A valine on one strand of the archaeal UPF0179 protein DRN89_00065 offers a binder both a side chain to lean against and a backbone to hydrogen-bond with. Around it, the target's loops and helices supply a mix of nonpolar and charged groups. The binder studied here is a helical minibinder of 88 residues. All structures and binding outcomes below come from computed predictions, not measurements.

Target sequence: MSEKKITTFVGEAQAIEGLTFVFVGKTTECDECKLKPVCIDNLEKGRVYRVVSVKDKVHSCPIHKDHVRLVEVEIAPIDVLIDPNLAYEGAIITFTPLLCHEERCKYYRYCHPPGLNPGEKCRIIKVKKKVQCPIDGVLMKATVIPQL

Starting binder sequence: NELKRRQYRFLKRLFERQIERVRRAGLGRIADEIEREVKRLQSLGLEPLDLLYLAQAVFIKGLEDAPPHVLHAVNERLNYSISEIAKQ

The two are predicted to dock like this:
């Protein structure tokens, strides 16, 4: 269930339906841009978005060599590991992963996902399966959406 | 298997090209740091998509103070590549 579509401008290379991107934030050149409210201020640095529609409108941009294109995006769903006791679809939880630095772990990306920081609230949209963490015991794979 | 071997070869070339982009932008010290970290990640036996996400984080962090057009160009290429590998 997607809740909110956000209108924004992206570089032409990213104006592809289904493409996900990490938003890397603004620059000082953007402070003077008339598009700032619709291009930069409506997105959060480090969040992952997915392009859901591509529009015809374009605009010049000092950062993108050619131009930027109007799109609609939504916050991308994020796969994570959560406490099985909290794993109820539709629930809003606080994302509290174990601070484990073992990059060789096959679950590392689900404990350190792109687009969701520890302490942030998120809604569970899909509960998948239990996994065994050698440090933290039984955890639950789930798909969540950050709640801002 | 054969799909994963092709993906690792693709990722190796992808990372090399983005590191060269950073170097050609006059950011040789930053490029060297990113290259060292990406090569370390490549040695960890990670699945291709996991490797790509972690490498993206290294590039974004390494380029946080770089000229914006460099950061955006690299990130756009990595975002596209993530989407392509995720489809496979």
């Amino acid at each position: 269930m997607s809740e909110k579509k956000i209108t924004t401008f992206v570089g032409e290379a990213q104006a592809i339906e289904g493409l996900t991107f990490v938003f890397v934030g603004k620059t000082t050149e953007c402070d003077e841009c008339k598009l700032k409210p619709v291009c930069i201020d409506n997105l959060e640095k480090g969040r992952v978005y997915r392009v859901v529609s591509v529009k015809d409108k374009v605009h010049s941009c000092p950062i993108h060599k050619d131009h930027v294109r109007l799109v609609e995006v939504e916050i991308a769903p994020i796969d994570v590991l959560i406490d099985p006791n909290l794993a109820y679809e539709g629930a809003i939880i606080t994302f509290t992963p174990l601070l484990c630095h073992e990059e060789r772990c096959k679950y590392y990306r689900y404990c350190h996902p792109p687009g969701l920081n520890p302490g942030e609230k998120c809604r569970i949209i899909k509960v998948k399966k239990k996994v065994q963490c050698p440090i933290d015991g039984v955890l639950m794979k789930a798909t969540v959406i950050p709640q801002l | 298997n054969e799909l994963k071997r092709r993906q690792y070869r693709f990722l190796k070339r992808l990372f090399e090209r983005q590191i060269e982009r950073v170097r050609r932008a006059g950011l040789g010290r930053i490029a060297d740091e990113i290259e060292r970290e990406v090569k370390r990640l490549q040695s960890l036996g990670l699945e291709p998509l996991d490797l790509l996400y972690l490498a993206q984080a290294v590039f974004i962090k390494g380029l946080e103070d770089a000229p914006p057009h460099v950061l955006h160009a690299v990130n756009e290429r990595l975002n596209y590549s993530i989407s392509e590998i995720a489809k496979q």

Every mutation is made in the binder, and each variant is compared with the baseline, the best design up to that point.

Ser83, on binder helix 4, rests against the target's Leu19 and hydrogen-bonds to the backbone of its Thr20. If I introduce S83N, does predicted binding go down?

Result: No, it is predicted to go up, and S83N enters the baseline. Asn83 keeps these contacts and adds a hydrogen bond to the Thr20 side chain, probably because an amide reaches farther than a serine hydroxyl.

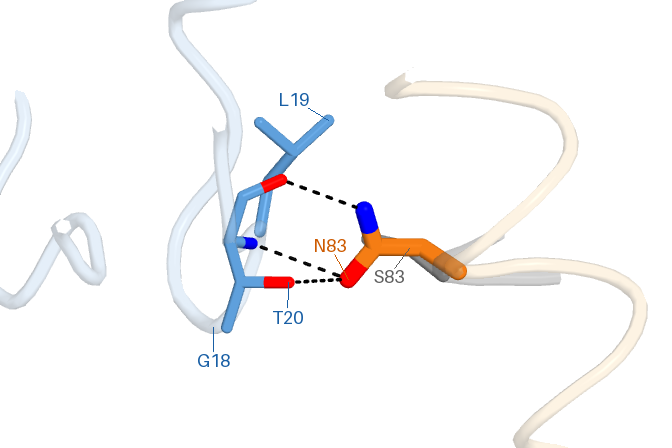
S83N beside target Leu19 and Thr20, with the old side chain in gray, the new one in orange and target residues in blue. The close-ups each come from a single predicted structure, whose polar contacts are dashed; a bond that most other predictions lack is treated as absent in the text.

Glu76, also on helix 4, lies against the target's Gln14 and hydrogen-bonds to its His64. Is the E76T variant expected to enhance binding?

Result: No, it reduces predicted binding, so Glu76 stays. Thr76 still meets Gln14 but loses the bond to His64, which may be beyond the reach of this short, branched side chain.

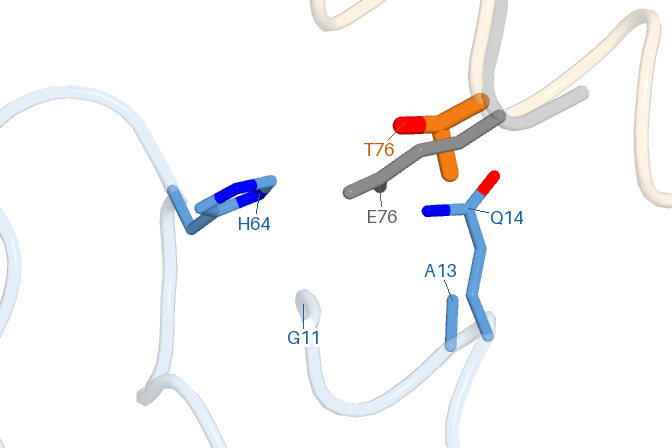
E76T with target Gln14 and His64.

Leu41 on binder helix 2 grazes target Glu103, and Leu49 on helix 3 grazes target Arg109. Might L41Q/L49I make this a weaker binder in the prediction?

Result: Not weaker; it is predicted to be stronger, in fact, and both mutations are carried forward. Gln41 has no lasting contact with the target, while Ile49 only brushes Arg109. The contacts do not explain the gain, and neither mutation can be credited alone.

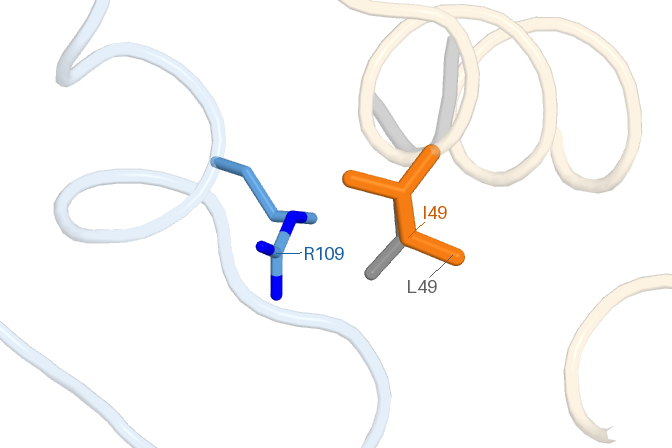
L49I near target Arg109.

His69, on binder helix 4, makes only glancing contact with target Ile63. Would H69R be expected to hurt how the binder sticks?

Result: Yes, it is predicted to hurt, and the baseline is unchanged. Arg69 settles against Ile63 and hydrogen-bonds to the backbone of target Pro62. These added contacts do not account for the loss; histidine may suit this spot in a way they do not reveal.

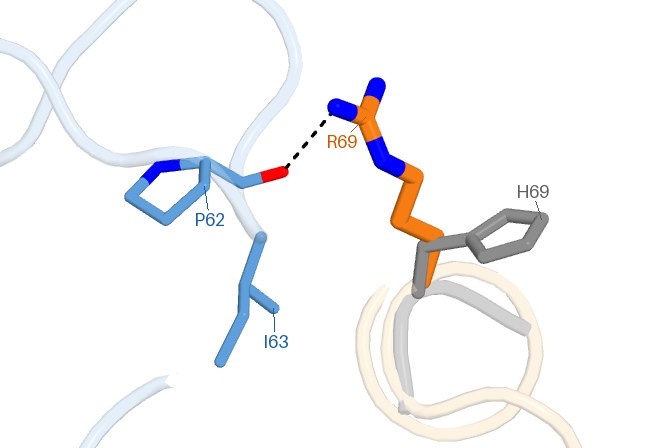
H69R with target Pro62 and Ile63.

Leu54, on binder helix 3, sits against target Tyr108. Would L54F strengthen the binder's modelled grip?

Result: No, it greatly weakens the predicted grip, and Leu54 is retained. Phe54 still touches Tyr108, so no lost partner explains the drop. One possibility is that a larger, rigid ring fits poorly in the space leucine occupies.

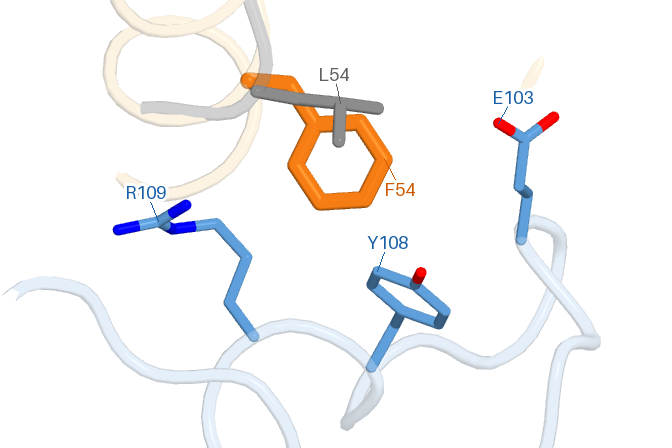
L54F among target Glu103, Tyr108 and Arg109.

Asp50, on binder helix 3, forms a salt bridge with target Arg109, while binder Glu76 meets target Gln14 and His64. If I introduce D50M/E76D, does computed binding go down?

Result: Yes, predicted binding drops sharply, and neither mutation is kept. Met50 touches Arg109 without pairing with its charge. Asp76 retains the glutamate's contacts and adds a hydrogen bond from its own backbone to Gln14. Elsewhere, binder Tyr53 leaves target Pro114, binder Pro68 leaves target Ile63, and binder Asn79 loses its hydrogen bond to Gln14. These scattered losses suggest a shift in how the binder sits, which either mutation could cause.

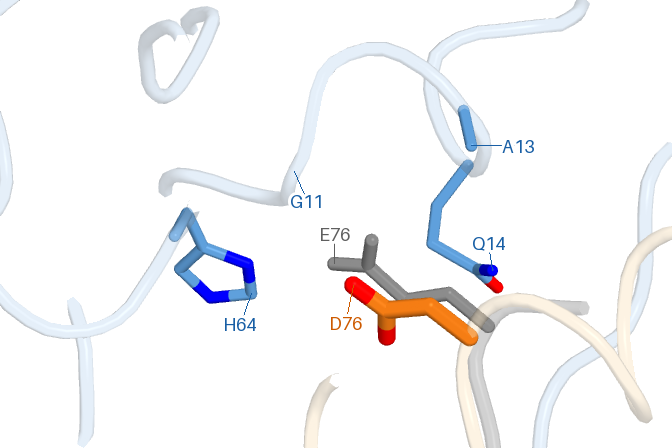
E76D with target Gln14 and His64.

On binder helix 4, Asn79 lies against target Phe21 and hydrogen-bonds to target Gln14 and the backbone of Val22, the strand valine. Its neighbor Tyr80 covers target Ile16. Does the N79S/Y80F variant enhance predicted binding?

Result: No, predicted binding is much reduced, and the pair is set aside. Ser79 keeps only the Phe21 contact, Phe80 still covers Ile16, and binder Pro68 parts from target Ile63. Losing the amide's hydrogen bonds is a plausible cause, although the missing tyrosine hydroxyl could also matter.

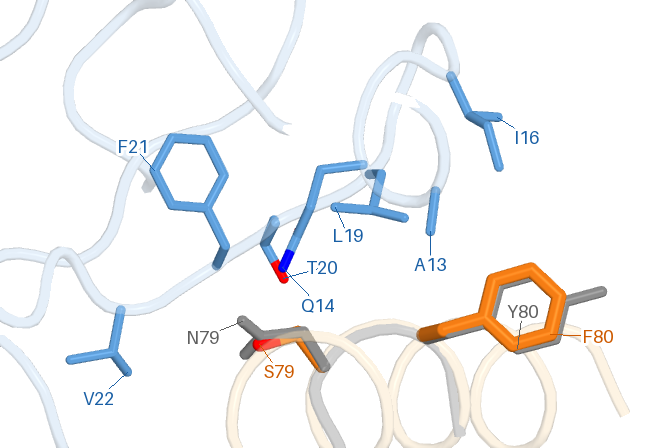
N79S/Y80F with target Gln14, Ile16, Phe21 and Val22.

The baseline still has His69, at the fringe of the interface beside target Ile63. Can you tell whether H69L makes a weaker binder in the model?

Result: Yes, it is predicted to be a far weaker binder, so His69 remains. Leu69 just skims Ile63, as histidine does, leaving the loss unexplained by contacts. With both a charged and a nonpolar replacement faring worse, histidine may be supporting the local shape of the binder.

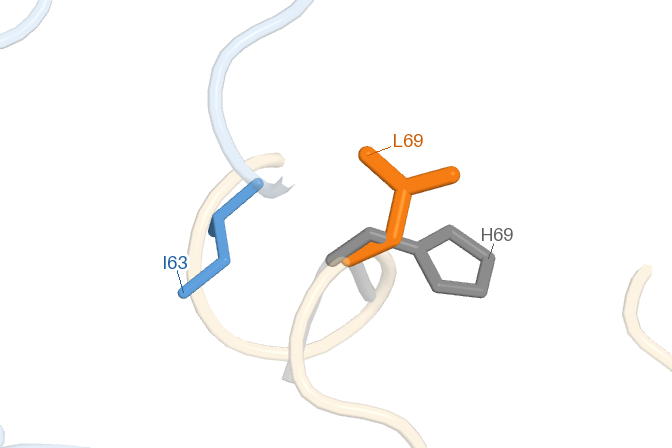
H69L beside target Ile63.

Leu44, on binder helix 2, leans on the target's Glu103 and Arg104, and its backbone hydrogen-bonds to that arginine. Binder Tyr80 rests on target Ile16. Would L44M/Y80H hurt modelled binding?

Result: Yes, it is predicted to hurt badly, and the baseline stands. Met44 lies against Arg104 alone, and His80 only brushes target Ala13, Gln14, Ile16 and Leu19. Binder Arg40 loses its salt bridge to Glu103 and sits near the like charge of Arg104, while binder Tyr53 and Leu54 lose target Pro114 and Tyr108, respectively. New contacts, from binder Leu46 to target Lys106 and binder Asp50 to target Tyr110, apparently cannot compensate. The interface seems to rearrange, and the blame cannot be divided between the mutations.

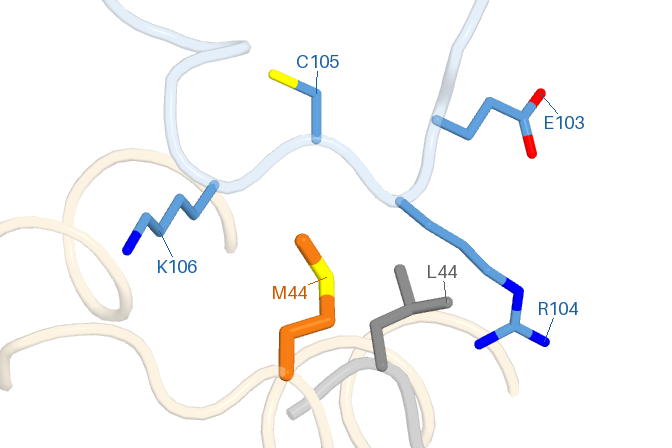
L44M with target Glu103, Arg104 and Lys106.

Ala57, on binder helix 3, has no consistent partner on the target. Would A57R strengthen the predicted grip?

Result: Yes, it strengthens predicted binding, and A57R joins the baseline. Arg57 lies along target His112 and hydrogen-bonds to its backbone. A long side chain tipped with hydrogen-bond donors probably spans a gap to this loop that alanine leaves open.

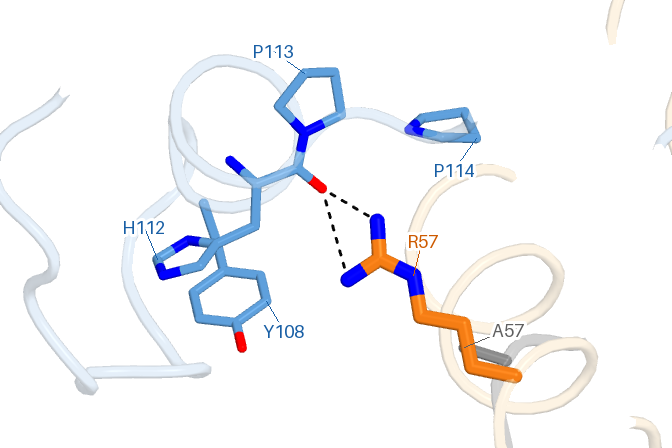
A57R with target Tyr108, His112, Pro113 and Pro114.

The binder's new Arg57 now engages target His112 and its backbone. If I introduce R57Y, does modelled binding go down?

Result: Yes, it is predicted to drop, so Arg57 stays. Tyr57 finds no stable contact with the target. Bulk alone seems insufficient here, and a stiff ring probably cannot follow the path that flexible arginine takes to the loop.

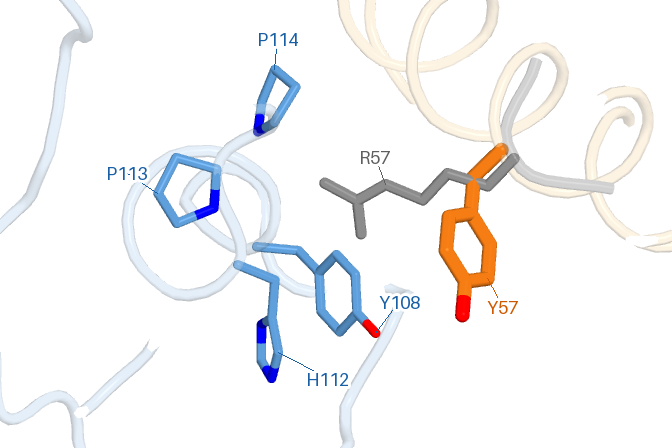
R57Y with target Tyr108, His112, Pro113 and Pro114.

Leu46, in the loop between binder helices 2 and 3, lightly touches target Glu103 and Arg104. Does the L46V variant enhance computed binding?

Result: No, predicted binding is essentially unaltered, and the baseline keeps Leu46. Val46 makes firmer contact with Arg104, while binder Arg57 stops lying against target His112. The gain and loss may offset each other, or both may be minor.

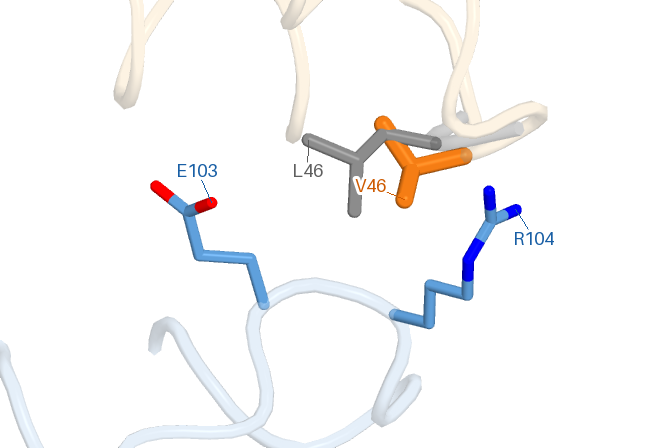
L46V beside target Glu103 and Arg104.

Tyr53, on binder helix 3, rests against target Arg109 and Pro114, and His72, on helix 4, against target Val24 and Ile63. Might Y53D/H72M give a weaker binder in the prediction?

Result: Yes, a weaker binder is predicted, and neither mutation is adopted. Asp53 touches Arg109 without forming a salt bridge and loses Pro114. Met72 keeps Ile63 but trades Val24 for target Lys26 and His64, and binder Arg57 no longer rests on target His112. The original rings may cover the nonpolar patches better, though their separate contributions are unknown.

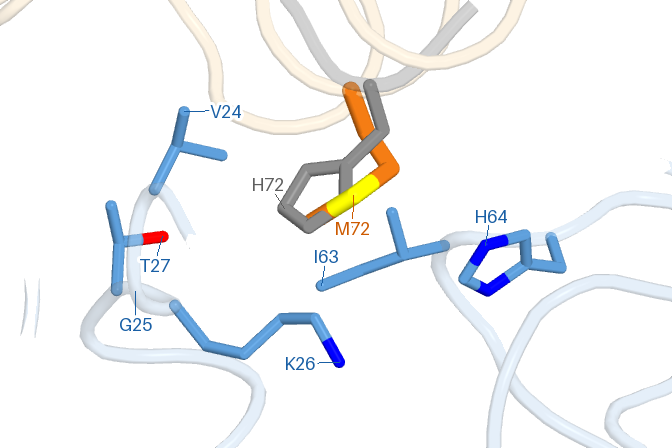
H72M among target Val24, Lys26, Ile63 and His64.

Gln56, on binder helix 3, presses against target Val22. Would Q56E be expected to hurt how the binder sticks?

Result: Yes, it is predicted to hurt, and Gln56 is retained. Glu56 makes only faint contact with Val22. Since the side chains are nearly the same size, charge is the likely cause: a carboxylate is costly to withdraw from water beside a nonpolar valine.

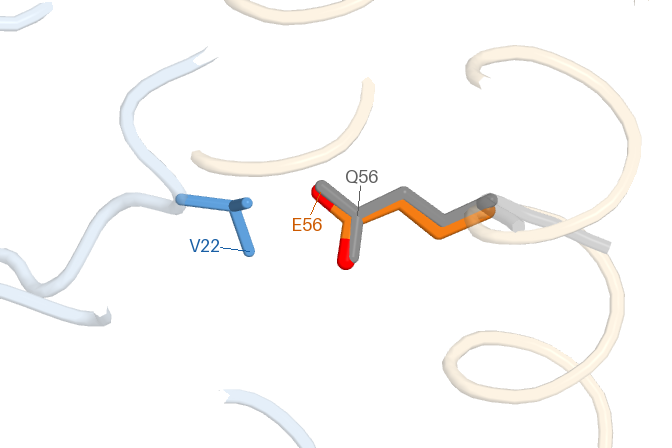
Q56E beside target Val22.

Binder Leu44 contacts target Glu103 and Arg104, while binder Asn79 engages target Gln14, Phe21 and the Val22 backbone. Would L44N/N79K strengthen the modelled grip?

Result: No, the predicted grip is far weaker, and the variant is dropped. The binder cannot be placed reliably on the target, so no new contacts can be described. Losing leucine's nonpolar surface, or replacing a hydrogen-bonding amide with a long, charged lysine, could each be disruptive.

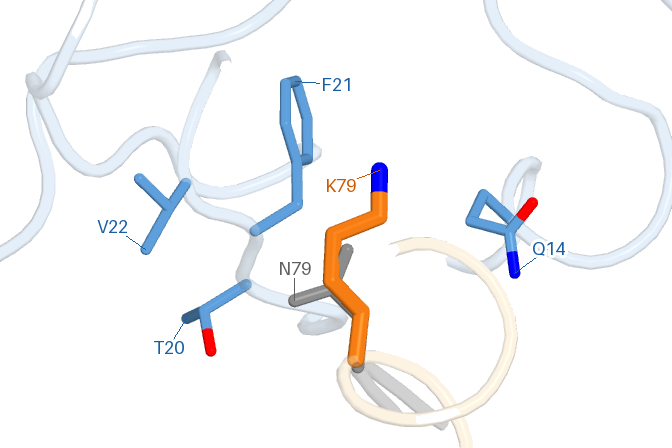
N79K with target Gln14, Thr20, Phe21 and Val22.

Binder Asp50 still pairs with the positive charge of target Arg109. If I introduce D50N, does predicted binding go down?

Result: No, it holds about steady in the prediction, and the baseline keeps Asp50. Asn50 lies against Arg109 and hydrogen-bonds to it. Binder Ile49 also closes on Arg109, and binder Leu46 on target Arg104. A neutral hydrogen bond, perhaps helped by this extra packing, seems able to stand in for the salt bridge.

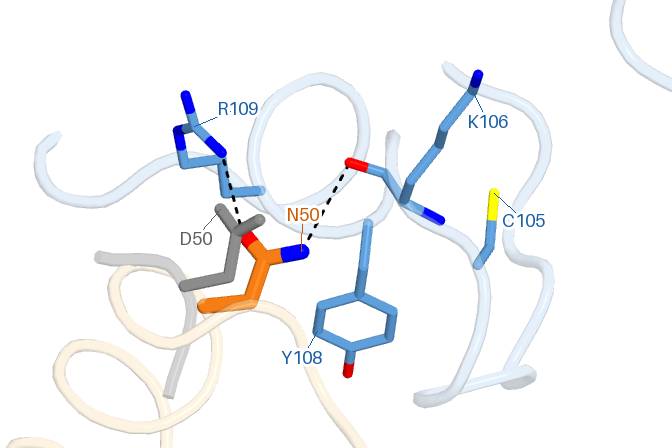
D50N with target Lys106, Tyr108 and Arg109.

With binder Asp50 bridging to target Arg109, and binder Glu76 meeting target Gln14 and His64, does the D50E/E76T variant enhance modelled binding?

Result: No, it reduces predicted binding and is not kept. Glu50 preserves the salt bridge and lies along Arg109, whereas Thr76 keeps Gln14 but loses His64. Binder Leu46 gains contact with target Arg104, and binder Gln56 loses target Val22. Because E76T is unfavorable by itself, it probably contributes here; the effect of D50E alone is unknown.

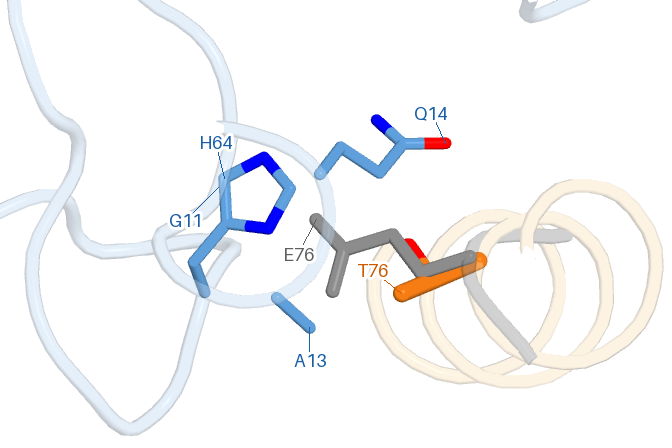
E76T, as part of D50E/E76T, with target Gln14 and His64.

The best design overall carries L41Q/L49I/A57R/S83N. It is predicted to bind far better than the starting binder, and its interface is modelled with confidence.

Final binder sequence: NELKRRQYRFLKRLFERQIERVRRAGLGRIADEIEREVKRQQSLGLEPIDLLYLAQRVFIKGLEDAPPHVLHAVNERLNYSINEIAKQ

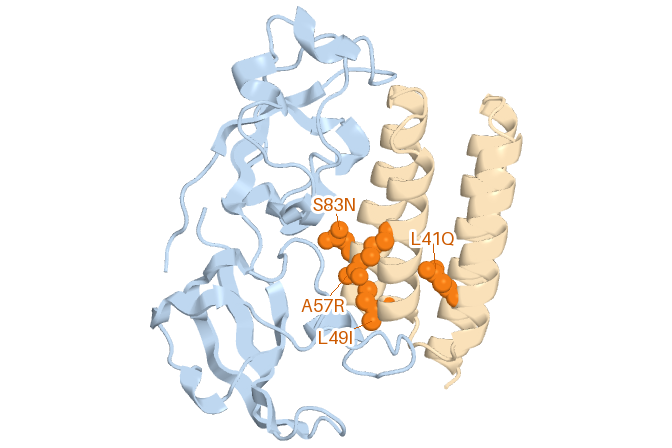
The whole final complex, with the target in pale blue, the binder in pale orange and the side chains of L41Q/L49I/A57R/S83N as orange spheres.

Against this target, the predictions favor a helix that lines the strand with amides. Binder Asn75 and Asn79 hydrogen-bond to the backbone of target Val22, and asparagine outperforms serine at binder position 83, opposite target Thr20. Uncharged side chains surround the target's Val22 and Val24: the binder's Gln56, Ile60, Leu71 and His72. Nearby, binder Tyr80 covers target Ile16, and binder Glu76 reaches target His64. The roles of binder Asn75, Ile60 and Leu71 rest on the modelled structure alone, and those of Asn79, His72 and Tyr80 are tested only in paired mutations.

Across the rest of the site, the predictions favor a long, flexible hydrogen-bond donor, arginine, at binder position 57 for the backbone of target His112, and either aspartate or asparagine at position 50 for target Arg109. The best design also keeps Tyr53 against target Pro114, Leu44 against target Glu103 and Arg104, and Arg40 paired with that glutamate. Binder Gln41 and Ile49 are favored together, for reasons the contacts do not show.

In the binder, the predictions argue against a negative charge at position 56, phenylalanine at 54, tyrosine at 57, threonine at 76, and arginine or leucine in place of His69. They also disfavor every paired mutation tried that replaces Leu44, Tyr53, His72, Asn79 or Tyr80.